Q: The target is a putative nickel-responsive regulator from bacteria, and the starting design is a 70-residue minibinder.

Target: MSELVRFSVAMPEDLMDELDRYTARRGIAKNRSEAIRDLVRGALIEEEVEDPESSIFGTLTMVFNHHSNDLRDKLDAIQHEHVDEIVSTVHVHLDEENCLEVVLMRGQSKVIRSIADALLGTKGVLHGKLVVTTTDAAQMHSHGHTHGHEHGEHAHTH

Starting design: GLSPAERRARLEAEVQQPYEKVEREFKRYARGSLEAEGVITDPAALEAEIQRLARQFMAAVKAEVQAFIQ

This is the structural model for those sequences.
């Protein structure tokens, strides 16, 4: 455990408002310093403990407009290429325009993250989040590749 | 259309079967992985660990799905 170091940053007010809303939604941190520490810790821990060869399980939750034929075709192609990793897909109609889909995956971390990147990068997918885990109970976290740029958090201190 | 509360109730009902499927597949994964590790050999302890991991994972999955239902 390291001693705390104080520093200051200047950030746009609207970005700080977004951070405050994000922090409140998660219910974990009570102040801005705690929220920033948690985000930094999550990013650093993900880099440190990520093993591209490790076997993981994950769900990709995403929302998309179902009028895009390119999206449907790309989803089918991805499933065809990754039948060993994609366990199943569940589909929920949110409204007349939008669908929510949860893609269940298992396999090597590098492959699952690559599949998630391909899906989230597909035109028509506006938001989604990858939740990954292993049987190691100390490594529970979530991992996202969206236009919101949210990453999974391991929540471990060294 | 539906009120926000009615829409949420419909979507909550529609996600229950998907949640059951996710949990079932996760438990299959967890059992296979824990058995391969070989650290937990007592069958009752193995089942308890599978249930614990499933509760943690499903809580995270439900949190993400709830974020999109609102």
């Amino acid at each position: 455990m390291s001693e705390l170091v104080r520093f200051s940053v200047a950030m746009p007010e609207d970005l700080m408002d977004e951070l405050d809303r994000y922090t409140a939604r998660r219910g974990i941190a009570k102040n801005r310093s705690e929220a920033i520490r948690d985000l930094v810790r999550g990013a650093l821990i993900e880099e440190e403990v990520e093993d591209p060869e490790s076997s993981i399980f994950g769900t990709l939750t995403m929302v998309f407009n179902h009028h895009s034929n390119d999206l449907r075709d790309k989803l089918d192609a991805i499933q065809h290429e990754h039948v060993d990793e994609i366990v199943s897909t569940v589909h929920v109609h949110l409204d007349e325009e939008n669908c929510l889909e949860v893609v269940l995956m298992r396999g090597q971390s590098k492959v699952i993250r690559s599949i998630a990147d391909a899906l989230l990068g597909t035109k028509g997918v506006l938001h989604g989040k990858l939740v990954v885990t292993t049987t190691d109970a100390a490594q529970m976290h979530s991992h996202g590749h969206t236009h919101g740029h949210e990453h999974g958090e391991h929540a471990h201190t060294h | 259309g539906l009120s926000p509360a009615e829409r949420r109730a419909r979507l909550e009902a529609e996600v229950q079967q998907p949640y059951e499927k996710v949990e079932r597949e996760f438990k299959r994964y967890a059992r296979g992985s824990l058995e391969a590790e070989g650290v937990i050999t007592d069958p009752a302890a193995l089942e308890a660990e599978i249930q614990r991991l499933a509760r943690q994972f499903m809580a995270a999955v439900k949190a993400e799905v709830q974020a999109f239902i609102q």

How does the binder sit?

A: Its two helices lie across the target's beta strands. Helix 1 runs from target Leu94 past Val90 and Leu104 to Thr135, while helix 2 returns past target Thr133 and Val131 to His127. These structures and all the outcomes are computed, and would need experiments to confirm them.

Q: Taking that as the parent sequence, what happens with Tyr19 to Phe, Tyr29 to Phe and Glu64 to Gln?

A: Binder Tyr19 has no regular partner, Tyr29 touches target Ile56, Phe57, Thr134 and Thr135, and binder Glu64 forms a salt bridge with target Lys129. The variant ranks worse. The binder shifts, its Phe29 leaves the threonines for target Ser55 and Arg106, and the salt bridge disappears. Losing the loop contacts may matter, but no change is isolated.

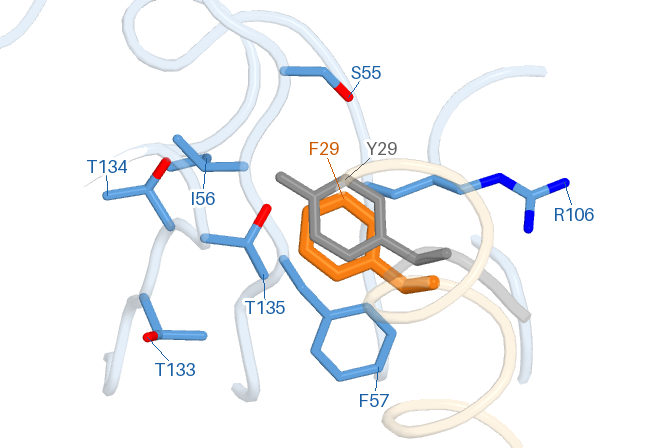
Tyr29 to Phe, with the old side chain gray, the new one orange, and target residues including Phe57, Arg106 and Thr135 blue. Throughout, dashed lines are the polar contacts of just the one model drawn; the discussion ignores those that don't recur across predictions.

Q: What about Arg10 to Asn with Phe57 to Val?

A: Binder Arg10 hydrogen-bonds to the backbone of target Leu94, and binder Phe57 covers the target's Phe57, Thr59, Val131 and Thr133. This pair ranks worse. The hydrogen bond goes, valine reaches only target Thr59, and the binder moves. Either loss could be responsible.

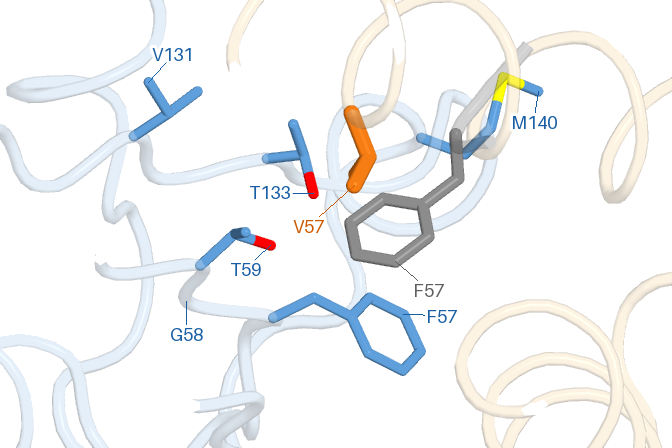
Binder Phe57 to Val, beside target Phe57, Thr59, Val131 and Thr133.

Q: And Val61 to Ile alone?

A: Binder Val61, in helix 2, rests against target Thr59. Isoleucine ranks worse, although it keeps that contact and adds target Val131. The contacts do not explain the result.

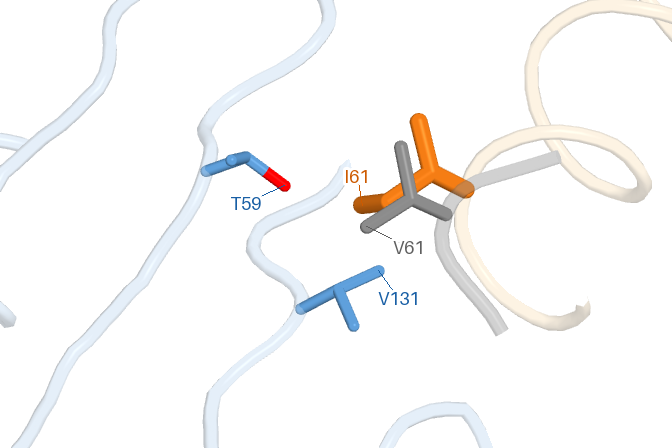
Val61 to Ile, with target Thr59 and Val131.

Q: How does Phe68 to Leu fare?

A: Near the end of helix 2, the ring meets target Thr61, Val63, Leu100 and His127. The variant ranks better and becomes the parent sequence. Leucine keeps those partners except Leu100, and binder Glu64 loses its salt bridge. A smaller hydrophobic side chain may fit this patch more comfortably.

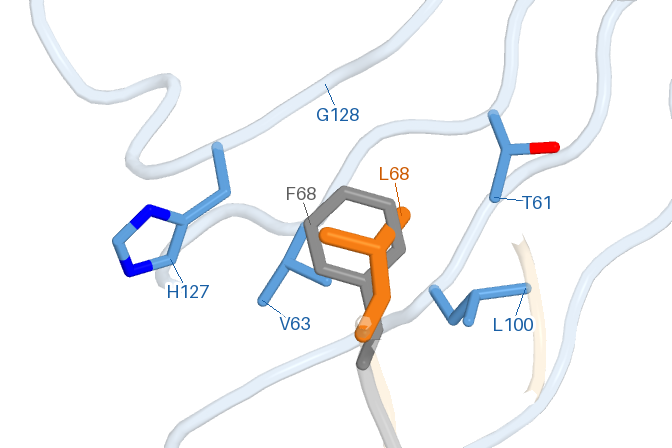
Phe68 to Leu near target Thr61, Val63, Leu100 and His127, with the old binder laid onto the new pose.

Q: What do Glu25 to Ile and Val65 to Glu do?

A: Binder Glu25 lies against target Val87 and Leu104, while binder Val65 grazes target Thr61 and Leu100. Together the changes rank far worse. The binder cannot be placed reliably, so its new contacts are unknown. A charge beside the target's leucine is one possible problem.

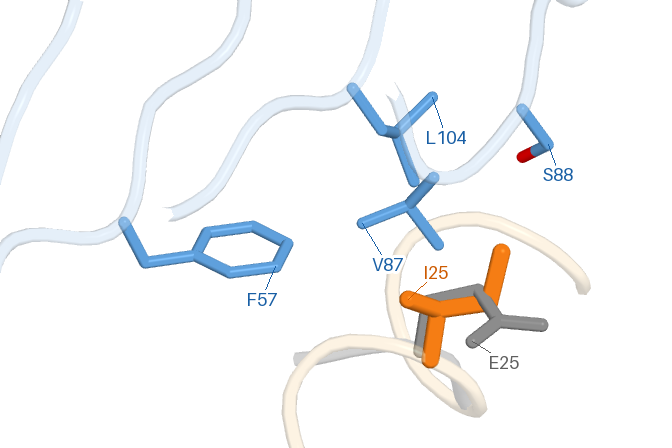
Glu25 to Ile near target Val87 and Leu104, with the variant laid onto the earlier design's pose.

Q: What about Ala60 to Glu?

A: This helix 2 alanine only brushes target Val131. The ranking is essentially unchanged, so the parent sequence stays. Glutamate lightly touches target Arg26 and Val131, and binder Gln56 gains a hydrogen bond to the backbone of target Asp38. The position seems peripheral enough to tolerate a charge.

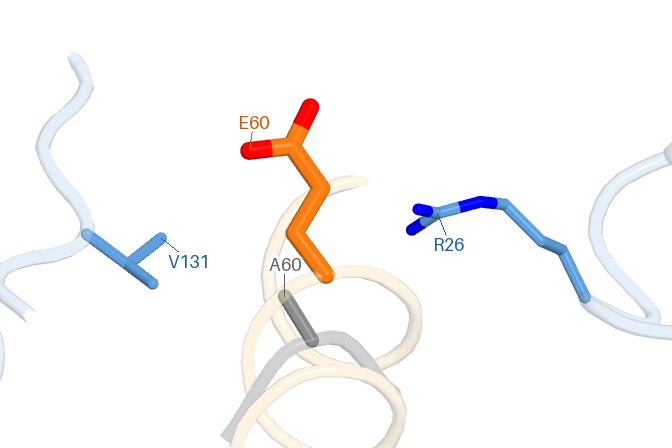
Ala60 to Glu, with target Arg26 and Val131.

Q: Suppose the changes are Glu25 to Ile, Tyr29 to Phe and Val39 to Tyr?

A: Binder Glu25 touches target Val87 and Leu104; binder Tyr29 meets target Ile56, Phe57 and Thr135; and Val39, in the binder's loop, skims target Gln139. This ranks far worse. Isoleucine loses target Val87, phenylalanine trades target Ile56 and Thr135 for Arg106, and the new tyrosine reaches target Ala137. The helix 1 losses may outweigh that gain.

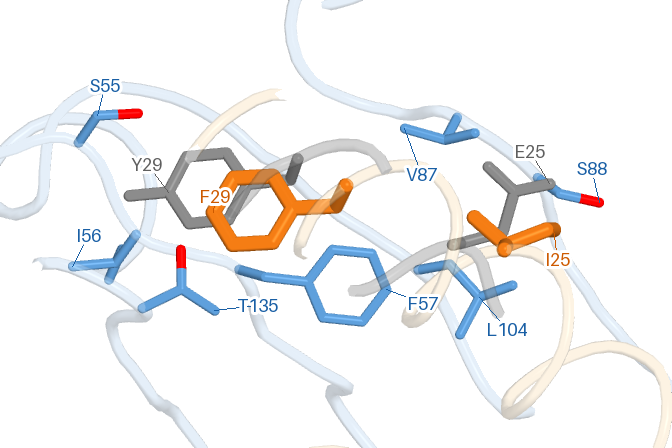
Tyr29 to Phe and Glu25 to Ile, among target Phe57, Val87, Leu104 and Thr135.

Q: And Val22 to Ala with Glu37 to Phe?

A: Binder Val22 contacts target Leu104, and binder Glu37 sits near the similarly charged target Asp136. The result ranks far worse, with no dependable placement. Lost hydrophobic packing or an awkward new ring could be the cause.

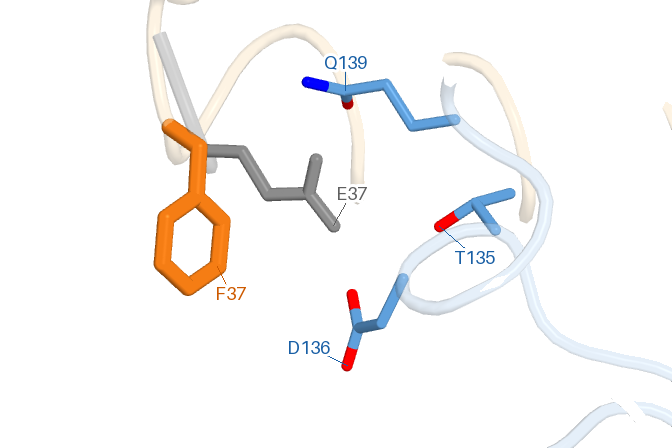
Glu37 to Phe near target Thr135, Asp136 and Gln139, with the variant laid onto the earlier design's pose.

Q: What does Glu64 to Thr do?

A: In the parent sequence, this glutamate leans on target Lys129 and Val131. Threonine ranks better and is carried forward. It keeps both partners, while binder Val61 loses touch with target Thr59. With the salt bridge already gone, a compact side chain may suffice, though the contacts show no clear reason for the gain.

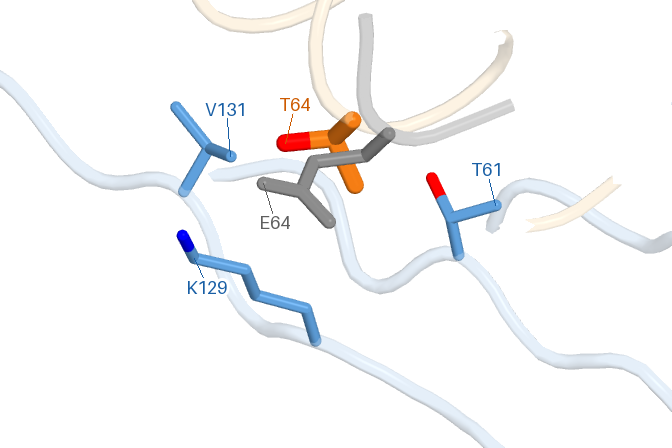
Glu64 to Thr, beside target Thr61, Lys129 and Val131.

Q: How about binder Phe57 to Pro?

A: That ring still spans target Phe57, Thr59, Val131 and Thr133. Proline ranks far worse. It loses target Phe57, the binder slides, and binder Ser33 loses its hydrogen bond to target Thr135. Proline lacks both an aromatic ring and a backbone hydrogen-bond donor, so it probably disturbs packing and helix 2 alike.

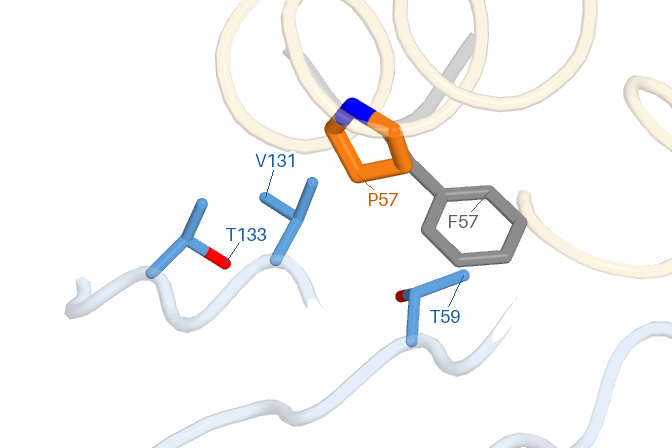
Binder Phe57 to Pro near target Thr59, Val131 and Thr133, with the old binder laid onto the new pose.

Q: What comes of Glu25 to Arg with Val39 to Glu?

A: Binder Glu25 rests on target Val87 and Leu104, and binder Val39 now contacts target Ala137 and His141. This variant ranks far worse, and its position on the target is uncertain. One change reverses a charge and the other puts charge at a packing contact; either might be disruptive.

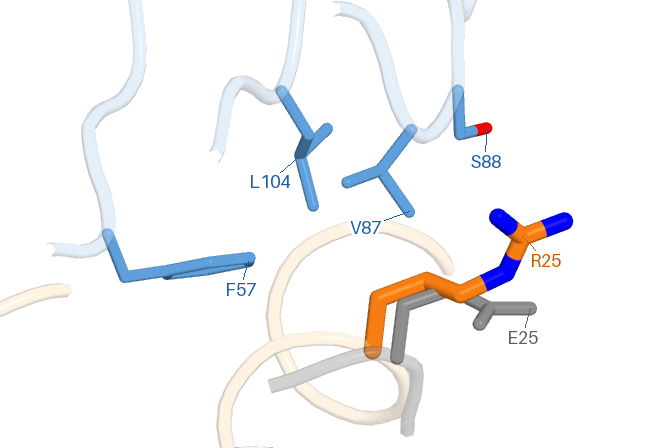
Glu25 to Arg, with target Phe57, Val87, Ser88 and Leu104.

Q: And Glu37 to Gln with Ala60 to Glu?

A: Binder Glu37 remains close to the negative target Asp136, and binder Ala60 just reaches target Val131. The pair ranks better, and both enter the parent sequence. Glutamine hydrogen-bonds to target Asp136, while the new glutamate stays marginal. Since Ala60 to Glu alone makes little difference, the likelier cause is replacing repulsion with a hydrogen bond.

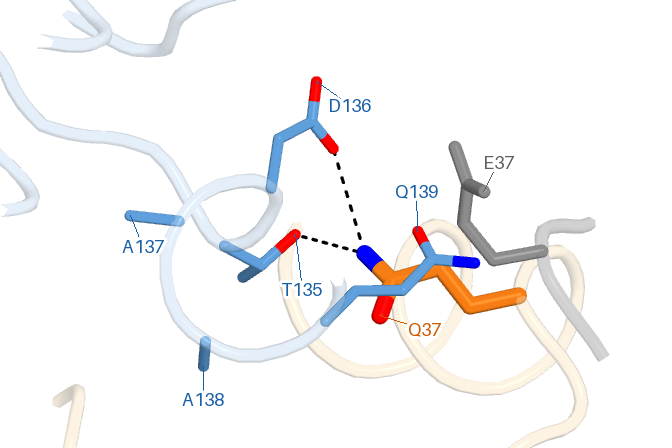
Glu37 to Gln, beside target Thr135, Asp136 and Ala137.

Q: What about Lys21 to Ile?

A: This helix 1 lysine lies against target Val90. The variant ranks about level and is not kept. Isoleucine makes the same contact, suggesting that lysine's hydrocarbon stem already does the job.

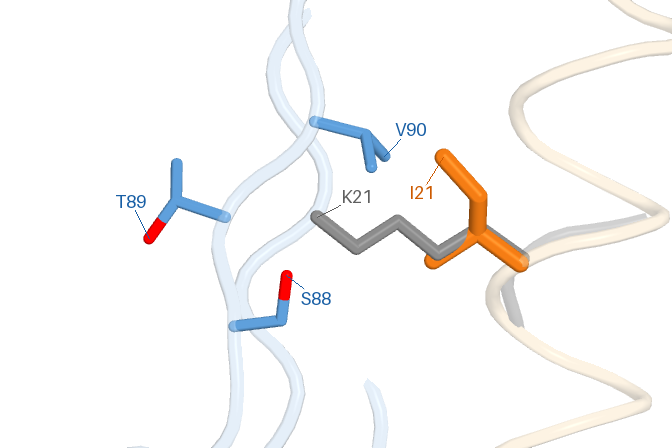
Lys21 to Ile, with target Ser88, Thr89 and Val90.

Q: How do Arg52 to Asn, Phe57 to Ser and Leu68 to Gln fare?

A: Binder Arg52 is near the positive target Arg41, binder Phe57 covers its patch around target Val131 and Thr133, and binder Leu68 touches target Thr61, His127 and Gly128. The combination ranks far worse. Asparagine has no lasting contact, serine only grazes target Thr133, and glutamine hydrogen-bonds to target Thr61. Losing the ring plausibly outweighs any polar gains, consistent with its other replacements.

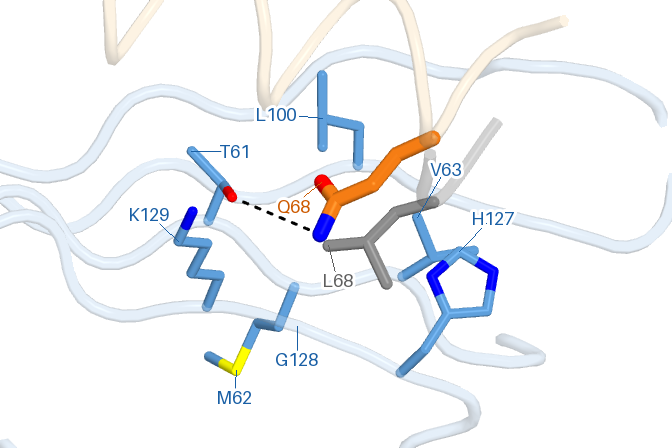
Leu68 to Gln, among target Thr61, Val63, His127 and Gly128.

Q: What happens with Val22 to Ala and Leu68 back to Phe?

A: Binder Val22 meets target Leu104, and binder Leu68 meets target Thr61, His127 and Gly128. This ranks far worse. Those contacts survive and the ring adds target Val63 and Leu100, but the binder is displaced. The earlier single change favors leucine, and the smaller alanine may add to the penalty.

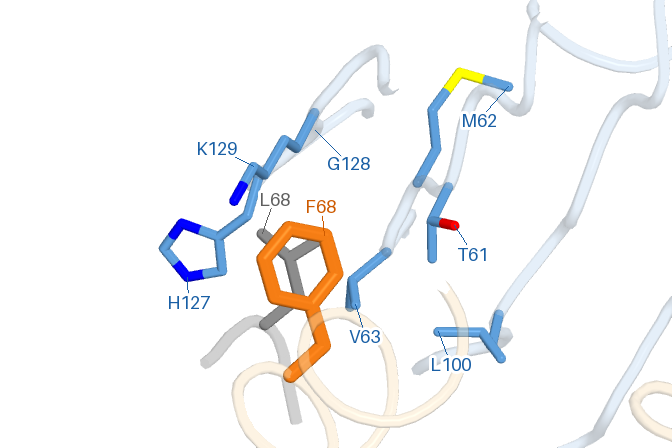
Leu68 to Phe, among target Thr61, Val63, Leu100 and His127.

Q: And Glu25 to Val, Tyr29 to Leu and Val39 to Ala?

A: Binder Glu25 contacts target Val87 and Leu104, binder Tyr29 touches target Phe57, and binder Val39 currently has no consistent partner. The variant ranks worse. Valine swaps target Val87 for Ser88, leucine picks up target Val87, and alanine stays clear. Shorter side chains may cover this surface less well, though their effects cannot be separated.

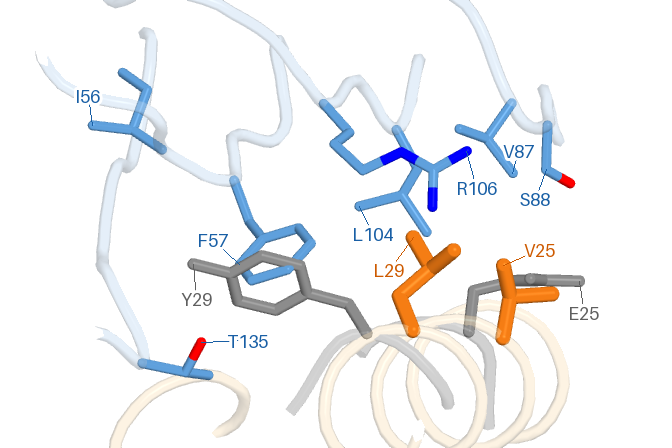
Tyr29 to Leu and Glu25 to Val, near target Phe57, Val87, Ser88 and Leu104.

Q: What about Arg7 to Lys, Glu25 to Tyr and Gln37 to Met?

A: Binder Arg7 makes no persistent contact, Glu25 sits on target Val87 and Leu104, and binder Gln37 hydrogen-bonds to target Asp136. These changes rank far worse. The binder docks differently, with tyrosine on target Val90, methionine on target Phe57, and lysine still free. Added bulk and the lost hydrogen bond could both contribute.

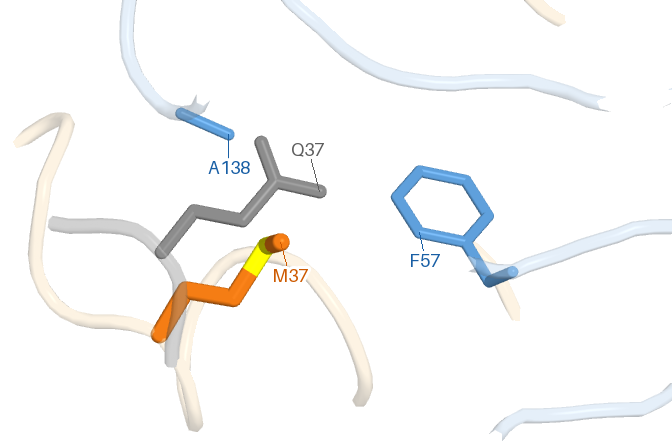
Gln37 to Met near target Phe57 and Ala138, with the old binder laid onto the new pose.

Q: How do Pro18 to Ala, Lys21 to Ile and Ala59 to Glu do?

A: Binder Pro18 touches target Val90 and Val92, binder Lys21 shares that Val90, and binder Ala59 has no regular partner. The variant ranks better, and all three changes are kept. Alanine only brushes the two valines, isoleucine holds target Val90, and glutamate stays free. Binder Glu14 gains hydrogen bonds to target His93 and binder Tyr29 reaches target Arg106, while binder Arg10 loses its hydrogen bond. Removing proline may let helix 1 settle, but that change is never tested alone.

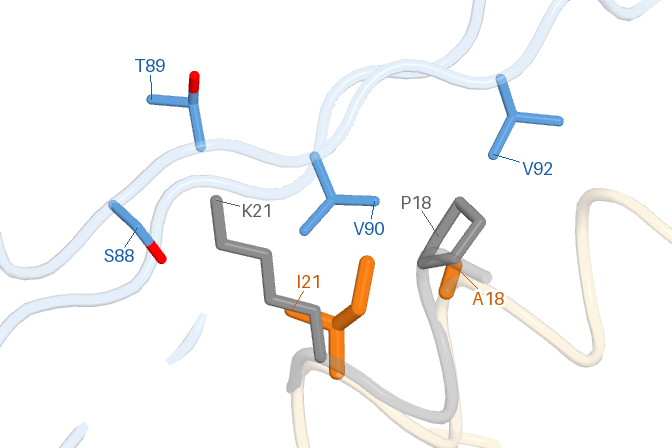
Lys21 to Ile and Pro18 to Ala, beside target Ser88, Val90 and Val92.

Q: Which design is best overall?

A: That latest variant, which ranks far better than the start and has a confidently predicted interface. It carries Pro18 to Ala, Lys21 to Ile, Glu37 to Gln, Ala59 to Glu, Ala60 to Glu, Glu64 to Thr and Phe68 to Leu.

Final design: GLSPAERRARLEAEVQQAYEIVEREFKRYARGSLEAQGVITDPAALEAEIQRLARQFMEEVKATVQALIQ

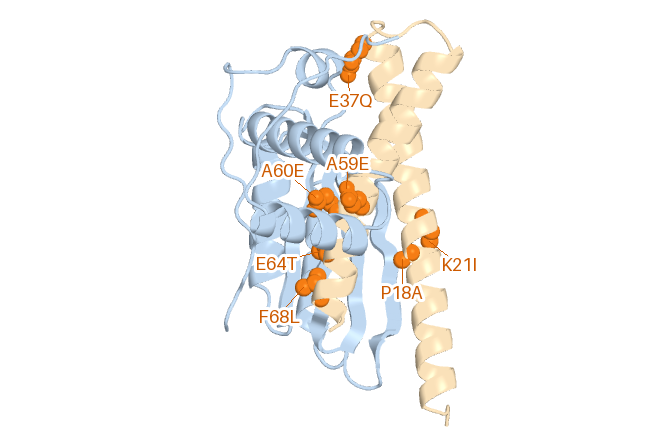
The final complex, with the target pale blue, the binder pale orange, and side chains that differ from the start as orange spheres.

Q: What does this target want from a binder?

A: The predictions favor mostly hydrophobic coverage of its strands. On helix 2, that means aromatic Phe57 over target Phe57, Thr59, Val131 and Thr133, compact Thr64 beside target Lys129, and Leu68 rather than a ring beside target His127. On helix 1, they favor keeping Val22 and Glu25 against target Leu104, and Tyr29 against target Phe57, though those positions are only changed in combinations. Binder Leu11, Phe26 and Leu53 also provide packing, but are untested.

At the edges, the favored design uses hydrogen bonds: binder Glu14 to target His93, and binder Ser33 and neutral Gln37 to the target loop around Thr135. The predictions argue against a negative charge beside target Asp136, small replacements for binder Phe57, and probably proline within the contacting helices. Extra contact alone is a poor guide, since binder Ile61 and Phe68 each touch more of the target yet rank worse than their smaller counterparts.